# Side chains at the interface of a minibinder and a PTS EIIA domain

Our target is a PTS EIIA type-2 domain-containing protein from Pseudomonadota.

Target sequence: MAAILPQQAVVDPLIGATKKVVLEHLADRLARQMEGVAITEVLRVLMEREKLGSTGIGGGIAIPHGKIKGIDHPCCAFGRSTEGIAFDAMDGAPVHLFFAIIAPADSVSEHLRVLARISRLLKIDALRHELMAADNGEELYSILTRYDEQLSRGDQGGG

Starting minibinder: SSSSKKEFRFNFLIIFFPDAKEAEDDVDEEDLEEIADFFASAAGLDSEEIEKIIKKYKKILNQ

Every structure and binding outcome here comes from prediction, and none has been measured.

## The binder's third helix

We begin with E30M/I35E/F38M, which is predicted to bind far more weakly than its parent, the best design so far and here the starting one. In the parent, Glu30 only grazes the target's Arg120, but Ile35 rests on the target's Leu112, Leu115 and Ala116, and Phe38 lies among its Ile57, Ile61, Ser119, Leu122 and Lys123. The variant has no reliable placement. A charge against those leucines is a plausible cause, though we cannot separate the three replacements.

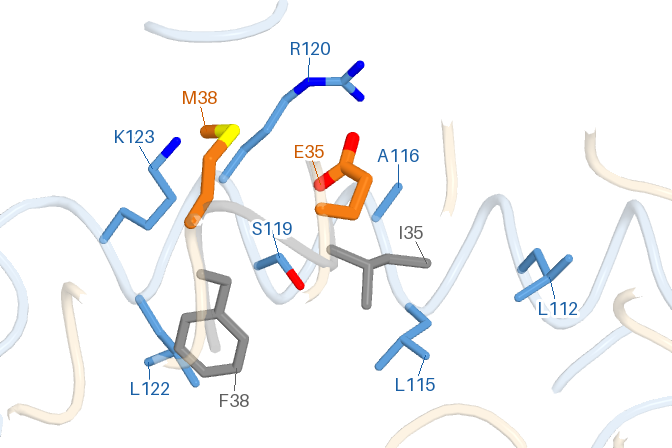
F38M and I35E near target Leu112, Leu115, Ser119 and Leu122, with the variant laid onto the parent's pose, old side chains gray, new ones orange and target residues blue. These views use one predicted model apiece and draw its polar contacts as dashes; the discussion ignores those that don't recur across predictions.

With D37Q, predicted binding is about the same. Aspartate and glutamine both just brush the target's Lys123, so the charge here seems to matter little. The binder's Ala23 loses contact with target Val108, and we keep the parent.

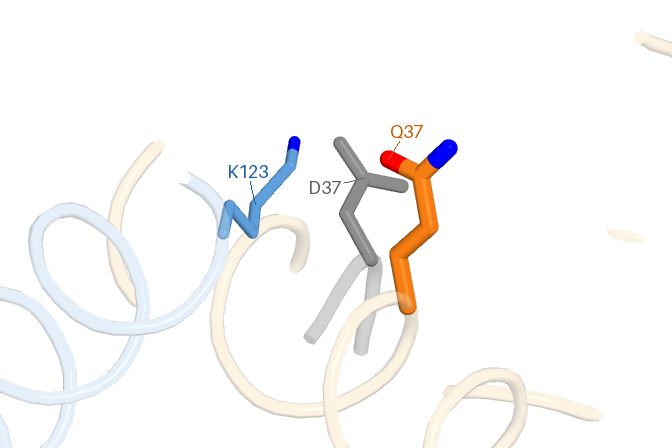
D37Q beside target Lys123.

Next comes A43L, predicted to bind more tightly. Alanine hardly reaches the target's Ile57 and Asp91, whereas leucine packs against Ile57 and Met90, probably covering nonpolar surface that a methyl group leaves open. The binder's Leu13 and Phe39 also gain contacts, with target Leu112 and Leu115 respectively. This becomes the parent.

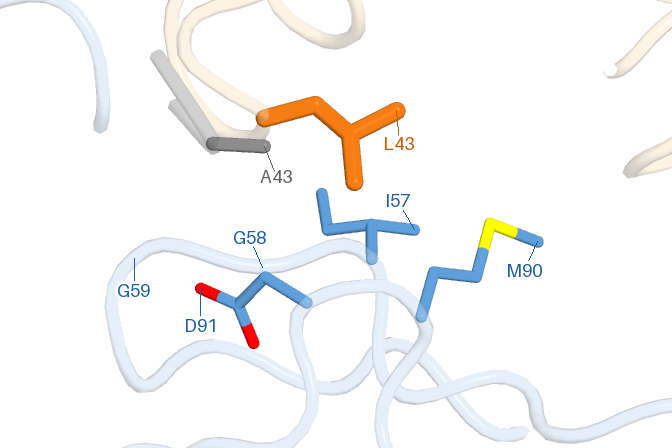
A43L with target Ile57, Met90 and Asp91.

## Around the target's His65 and Ile57

F16W, in the binder's first helix, leaves predicted binding essentially unchanged. Phenylalanine touches the target's Thr55, Ile57, Ile63, His65 and Leu115, while tryptophan lies against Ile57 and Met90. Both make backbone hydrogen bonds to target Arg49 and His65, which may be why the ring can change with so little effect. Phe16 stays.

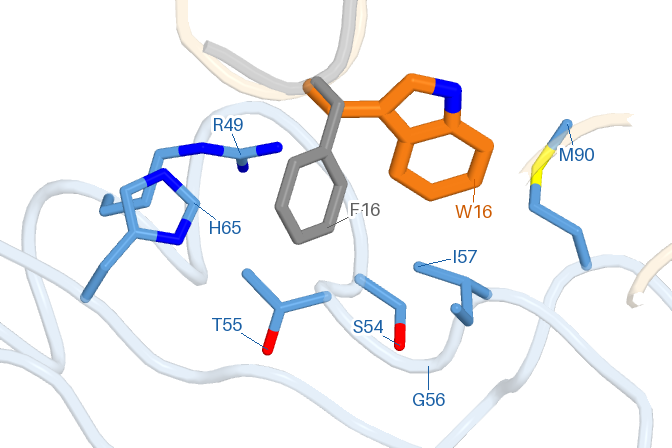
F16W with target Arg49, Thr55, Ile57, His65 and Met90.

For A20V/A42L/L43M, the prediction is again about level with the parent. Val20, in the second helix, only skims the target's Val108 and Leu112. Leu42 adds contact with target Ile61 but lacks the backbone hydrogen bond that Ala42 makes to Gly59. Met43 keeps target Met90 and lets go of Ile57. Gains and losses may cancel, and we carry none of these forward.

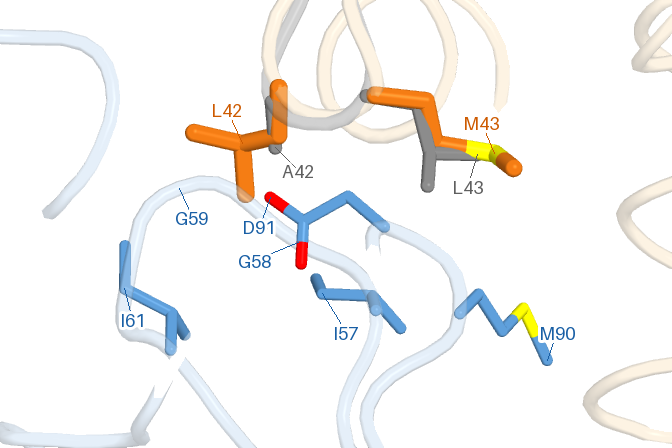
A42L and L43M near target Ile57, Gly59, Ile61 and Met90.

## The face toward the target's Leu112 to Lys123

D31E/F39V is predicted to bind more weakly. In the parent, Asp31 sits against the target's Ala116, and Phe39 spans its Ile57 and Leu115. The variant has no dependable pose to inspect. Valine may be too short to span that gap, but the longer acid at 31 could also contribute.

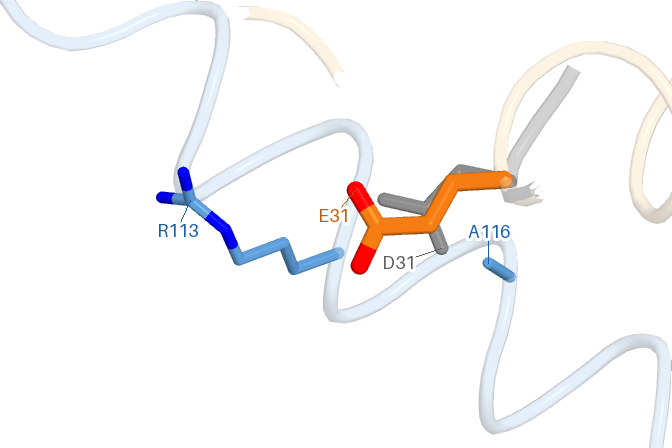
D31E beside target Arg113 and Ala116.

Now take F17T/D31F/A42W, where modelled binding is far weaker. It removes a loop phenylalanine that touches the target's His65, Val108, His111 and Leu112. It also puts large rings where Asp31 meets target Ala116 and where Ala42 fits against target Ile57 and Gly59. Crowding is a reasonable guess, but without a trustworthy pose we cannot single out a replacement.

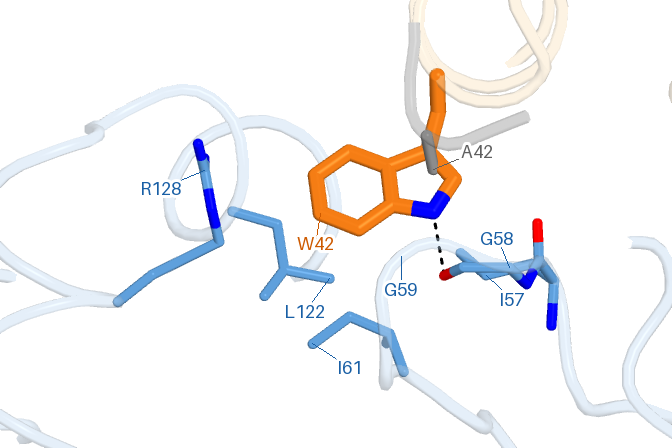
A42W near target Ile57, Gly59, Ile61 and Leu122.

F17L/F38W is also expected to bind far more weakly, and its position on the target is uncertain. Leucine takes away the ring beside target His65, while tryptophan enlarges the one between target Ile57, Ile61 and Leu122. That site may have little room to spare, although Trp38 is not tested alone. The parent stands.

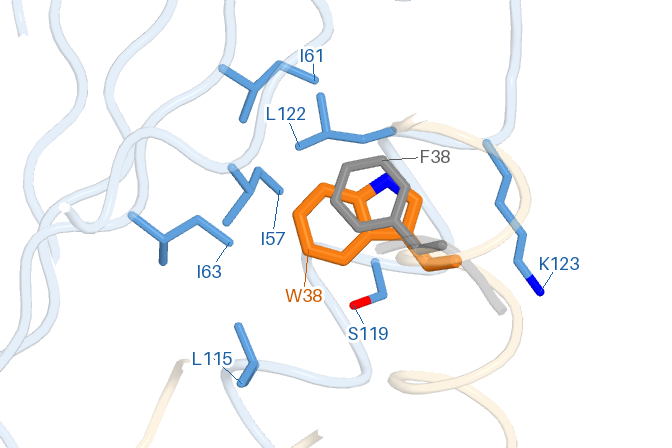
F38W among target Ile57, Ile61, Ser119, Leu122 and Lys123.

With F39Y, the prediction is for tighter binding. Tyrosine keeps the ring's contacts with the target's Ile57 and Leu115 and reaches Ile63 as well. No hydrogen bond to the target appears for the hydroxyl, so the benefit may come from fuller packing, even though the binder's Phe16 loses target Ile57 and its Phe17 loses Val108. We carry Tyr39 forward.

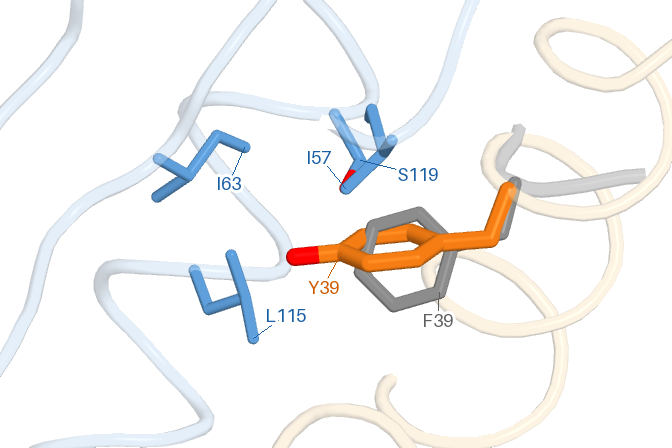
F39Y with target Ile57, Ile63, Leu115 and Ser119.

## The binder's loops and the target's Leu112 helix

F17V/D26E/V27I is predicted to bind more tightly. Val17 holds on to the target's His65 but gives up His111 and Leu112. Asp26 grazes target Ser109, and Glu26 makes no lasting contact. Ile27 covers target Leu112 as valine does, and the binder's Ala20 now joins it. These contacts do not clearly explain the gain, though they show that position 17 can do without a ring. All three replacements enter the parent.

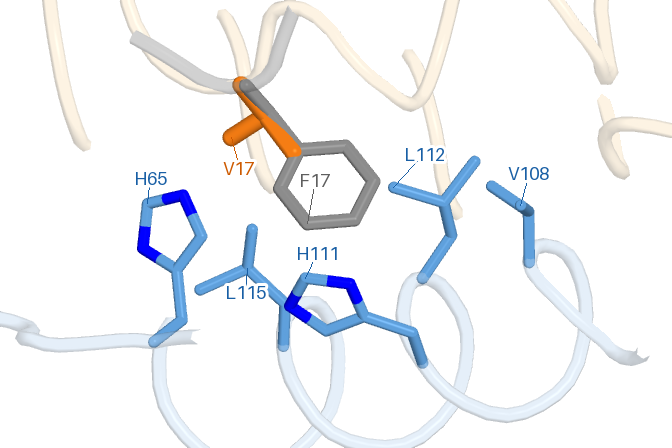
F17V with target His65, Val108, His111, Leu112 and Leu115.

Changing one residue, D31S, gives weaker predicted binding. In this parent, Asp31 rests on the target's Ala116 and forms a salt bridge with its Arg120. Serine, shorter and uncharged, loses the bridge and scarcely reaches Ala116. We can infer that both the charge and the fit of aspartate are useful, and it stays.

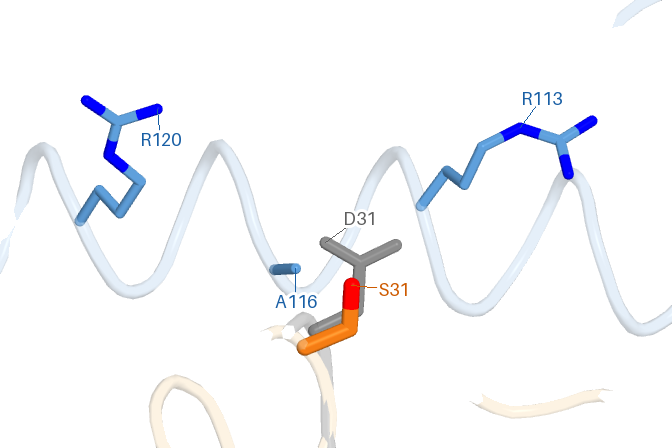
D31S with target Arg113, Ala116 and Arg120.

I27S is predicted to bind far more weakly. Isoleucine lies on the target's Leu112, while serine has no stable partner. The binder's Pro18, Ala20 and Glu22 also lose their hold on target Arg49, Leu112 and Lys67 respectively, and a new hydrogen bond from binder Asp28 to target Ser109 does not compensate. A nonpolar side chain in this loop probably helps seat the neighbouring helix, so we keep Ile27.

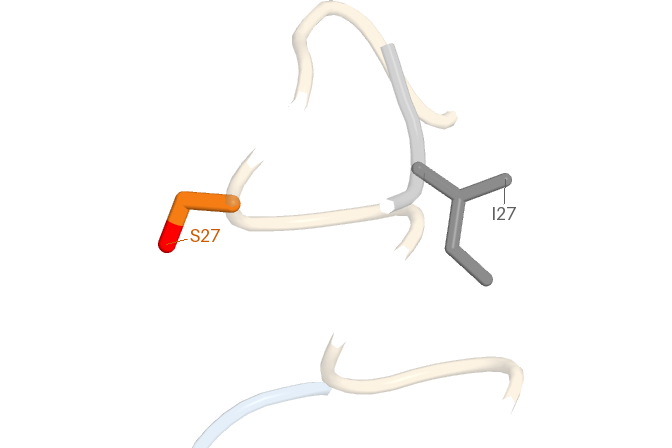
I27S, with the old binder laid onto the new pose and no target residue near enough to be drawn.

For I35T, too, computed binding is far weaker. Threonine makes a hydrogen bond to the backbone of the target's Ala116, but gives up isoleucine's packing on Leu112, Leu115 and Ala116. The binder's Tyr39 loses target Leu115 as well. Both side chains are beta-branched, so the likely lesson is that this patch needs nonpolar bulk more than a hydrogen bond. The parent is unchanged.

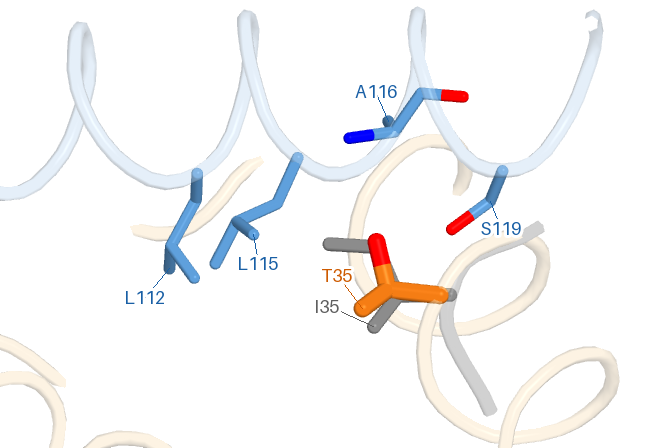
I35T with target Leu112, Leu115, Ala116 and Ser119.

## The charged rim and the nonpolar centre

I15V/D19E/Y39L comes out with weaker predicted binding. In the first helix, either residue at 15 only brushes the target's Arg49. In the second, Glu19 touches target Lys67 and Val108 but lacks the salt bridge that Asp19 makes to Lys67. Leu39 retains target Ile57 and loses Ile63 and Leu115. Either the lost bridge or the lost ring could account for this, and we keep the parent.

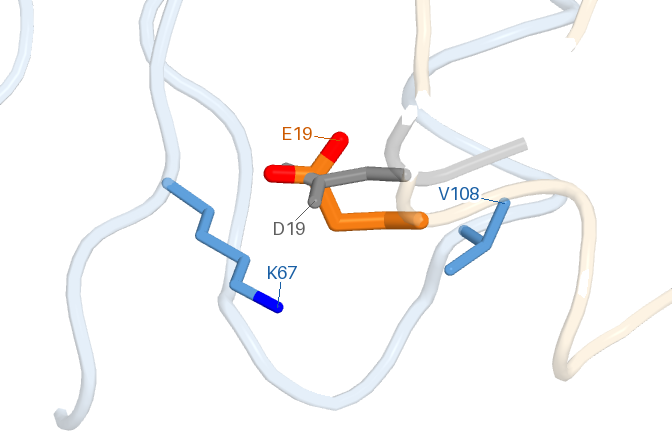
D19E with target Lys67 and Val108.

E34A/Y57H is predicted to bind more tightly. Alanine still rests against the target's Arg120, though the glutamate's salt bridge to Lys123 is gone, and the binder's Glu30 gains a backbone hydrogen bond to Arg120. The binder's position 57, in its fourth helix, has no persistent target contact as either residue. Alanine favors helices and might let this stretch settle, but we cannot divide the credit. Both replacements go forward.

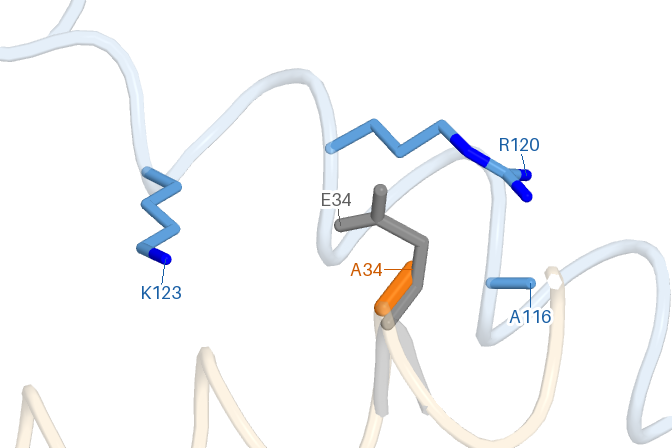
E34A with target Ala116, Arg120 and Lys123.

With I35K, predicted binding is far weaker, and the binder cannot be placed with confidence. The parent's isoleucine lies on the target's Leu115 and Ala116, where lysine would probably have to bury its charge. Glutamate and threonine at this position point the same way, toward a need for a nonpolar side chain. Ile35 stays.

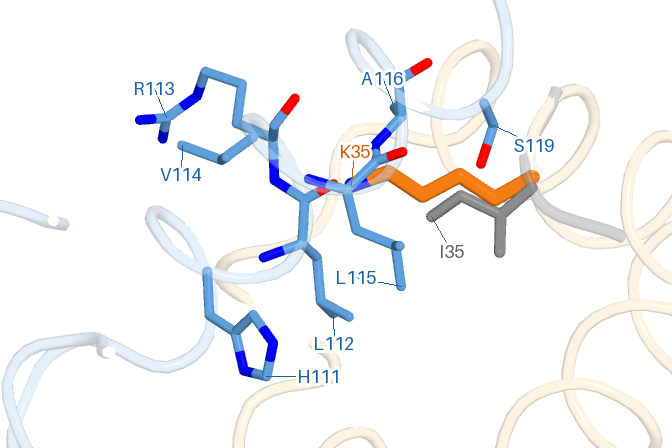
I35K near target Leu112, Leu115 and Ala116, with the variant laid onto the parent's pose.

E22L/E30Y/L43V is expected to bind more weakly. Glu22, in the second helix, pairs with the target's Lys67 and touches Val108, while leucine holds neither. Tyr30 preserves the backbone hydrogen bond to target Arg120. Val43 reaches target Met90 but no longer Ile57, and the binder's Val17 slips off target His65. The changes at 22 and 43 are both plausible causes, and the parent stands.

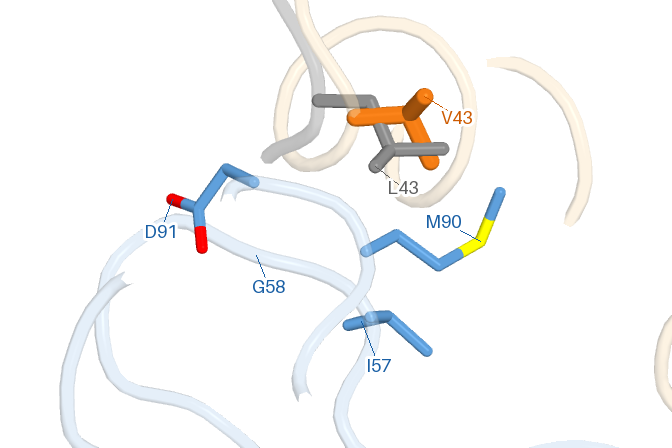
L43V with target Ile57, Gly58, Met90 and Asp91.

## The whole interface

The best design carries F17V/D26E/V27I/E34A/F39Y/A43L/Y57H. It is predicted to bind far more tightly than the starting design, with a confidently modelled interface.

Final sequence: SSSSKKEFRFNFLIIFVPDAKEAEDEIDEEDLEAIADFYASALGLDSEEIEKIIKKHKKILNQ

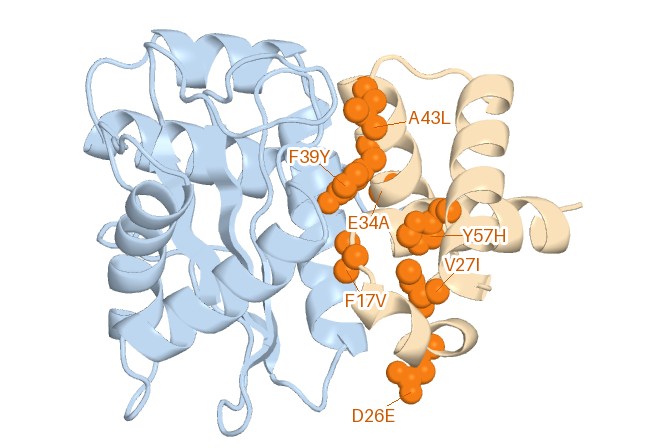
The final complex, with the target pale blue, the binder pale orange and side chains that differ from the start as orange spheres.

So what does this target want? The predictions favor a nonpolar face on the binder's third helix: isoleucine at 35 against target Leu115 and Ala116, tyrosine at 39 against Ile57 and Ile63, and leucine at 43 across Ile57 and Met90. They also favor keeping Phe38 between target Ile57, Ile61 and Leu122, although it is only ever replaced alongside other residues. Position 27 does best with a branched nonpolar side chain over target Leu112.

Around that centre, the predictions favor aspartate at 31 facing target Arg120 and, less certainly, Asp19 and Glu22 facing Lys67. Backbone hydrogen bonds tie the binder's Phe16 to target Arg49 and His65, and its Ala42 to Gly59. Position 16 accepts either ring tried, valine can serve at 17, and the acids at 34 and 37 appear dispensable.

The clearest things to avoid are polar or charged side chains at 35 and serine at 27 or 31. Variants with tryptophan at 38 or 42, or without a ring at 39, are also predicted to bind more weakly, though each carries other replacements that may share the blame.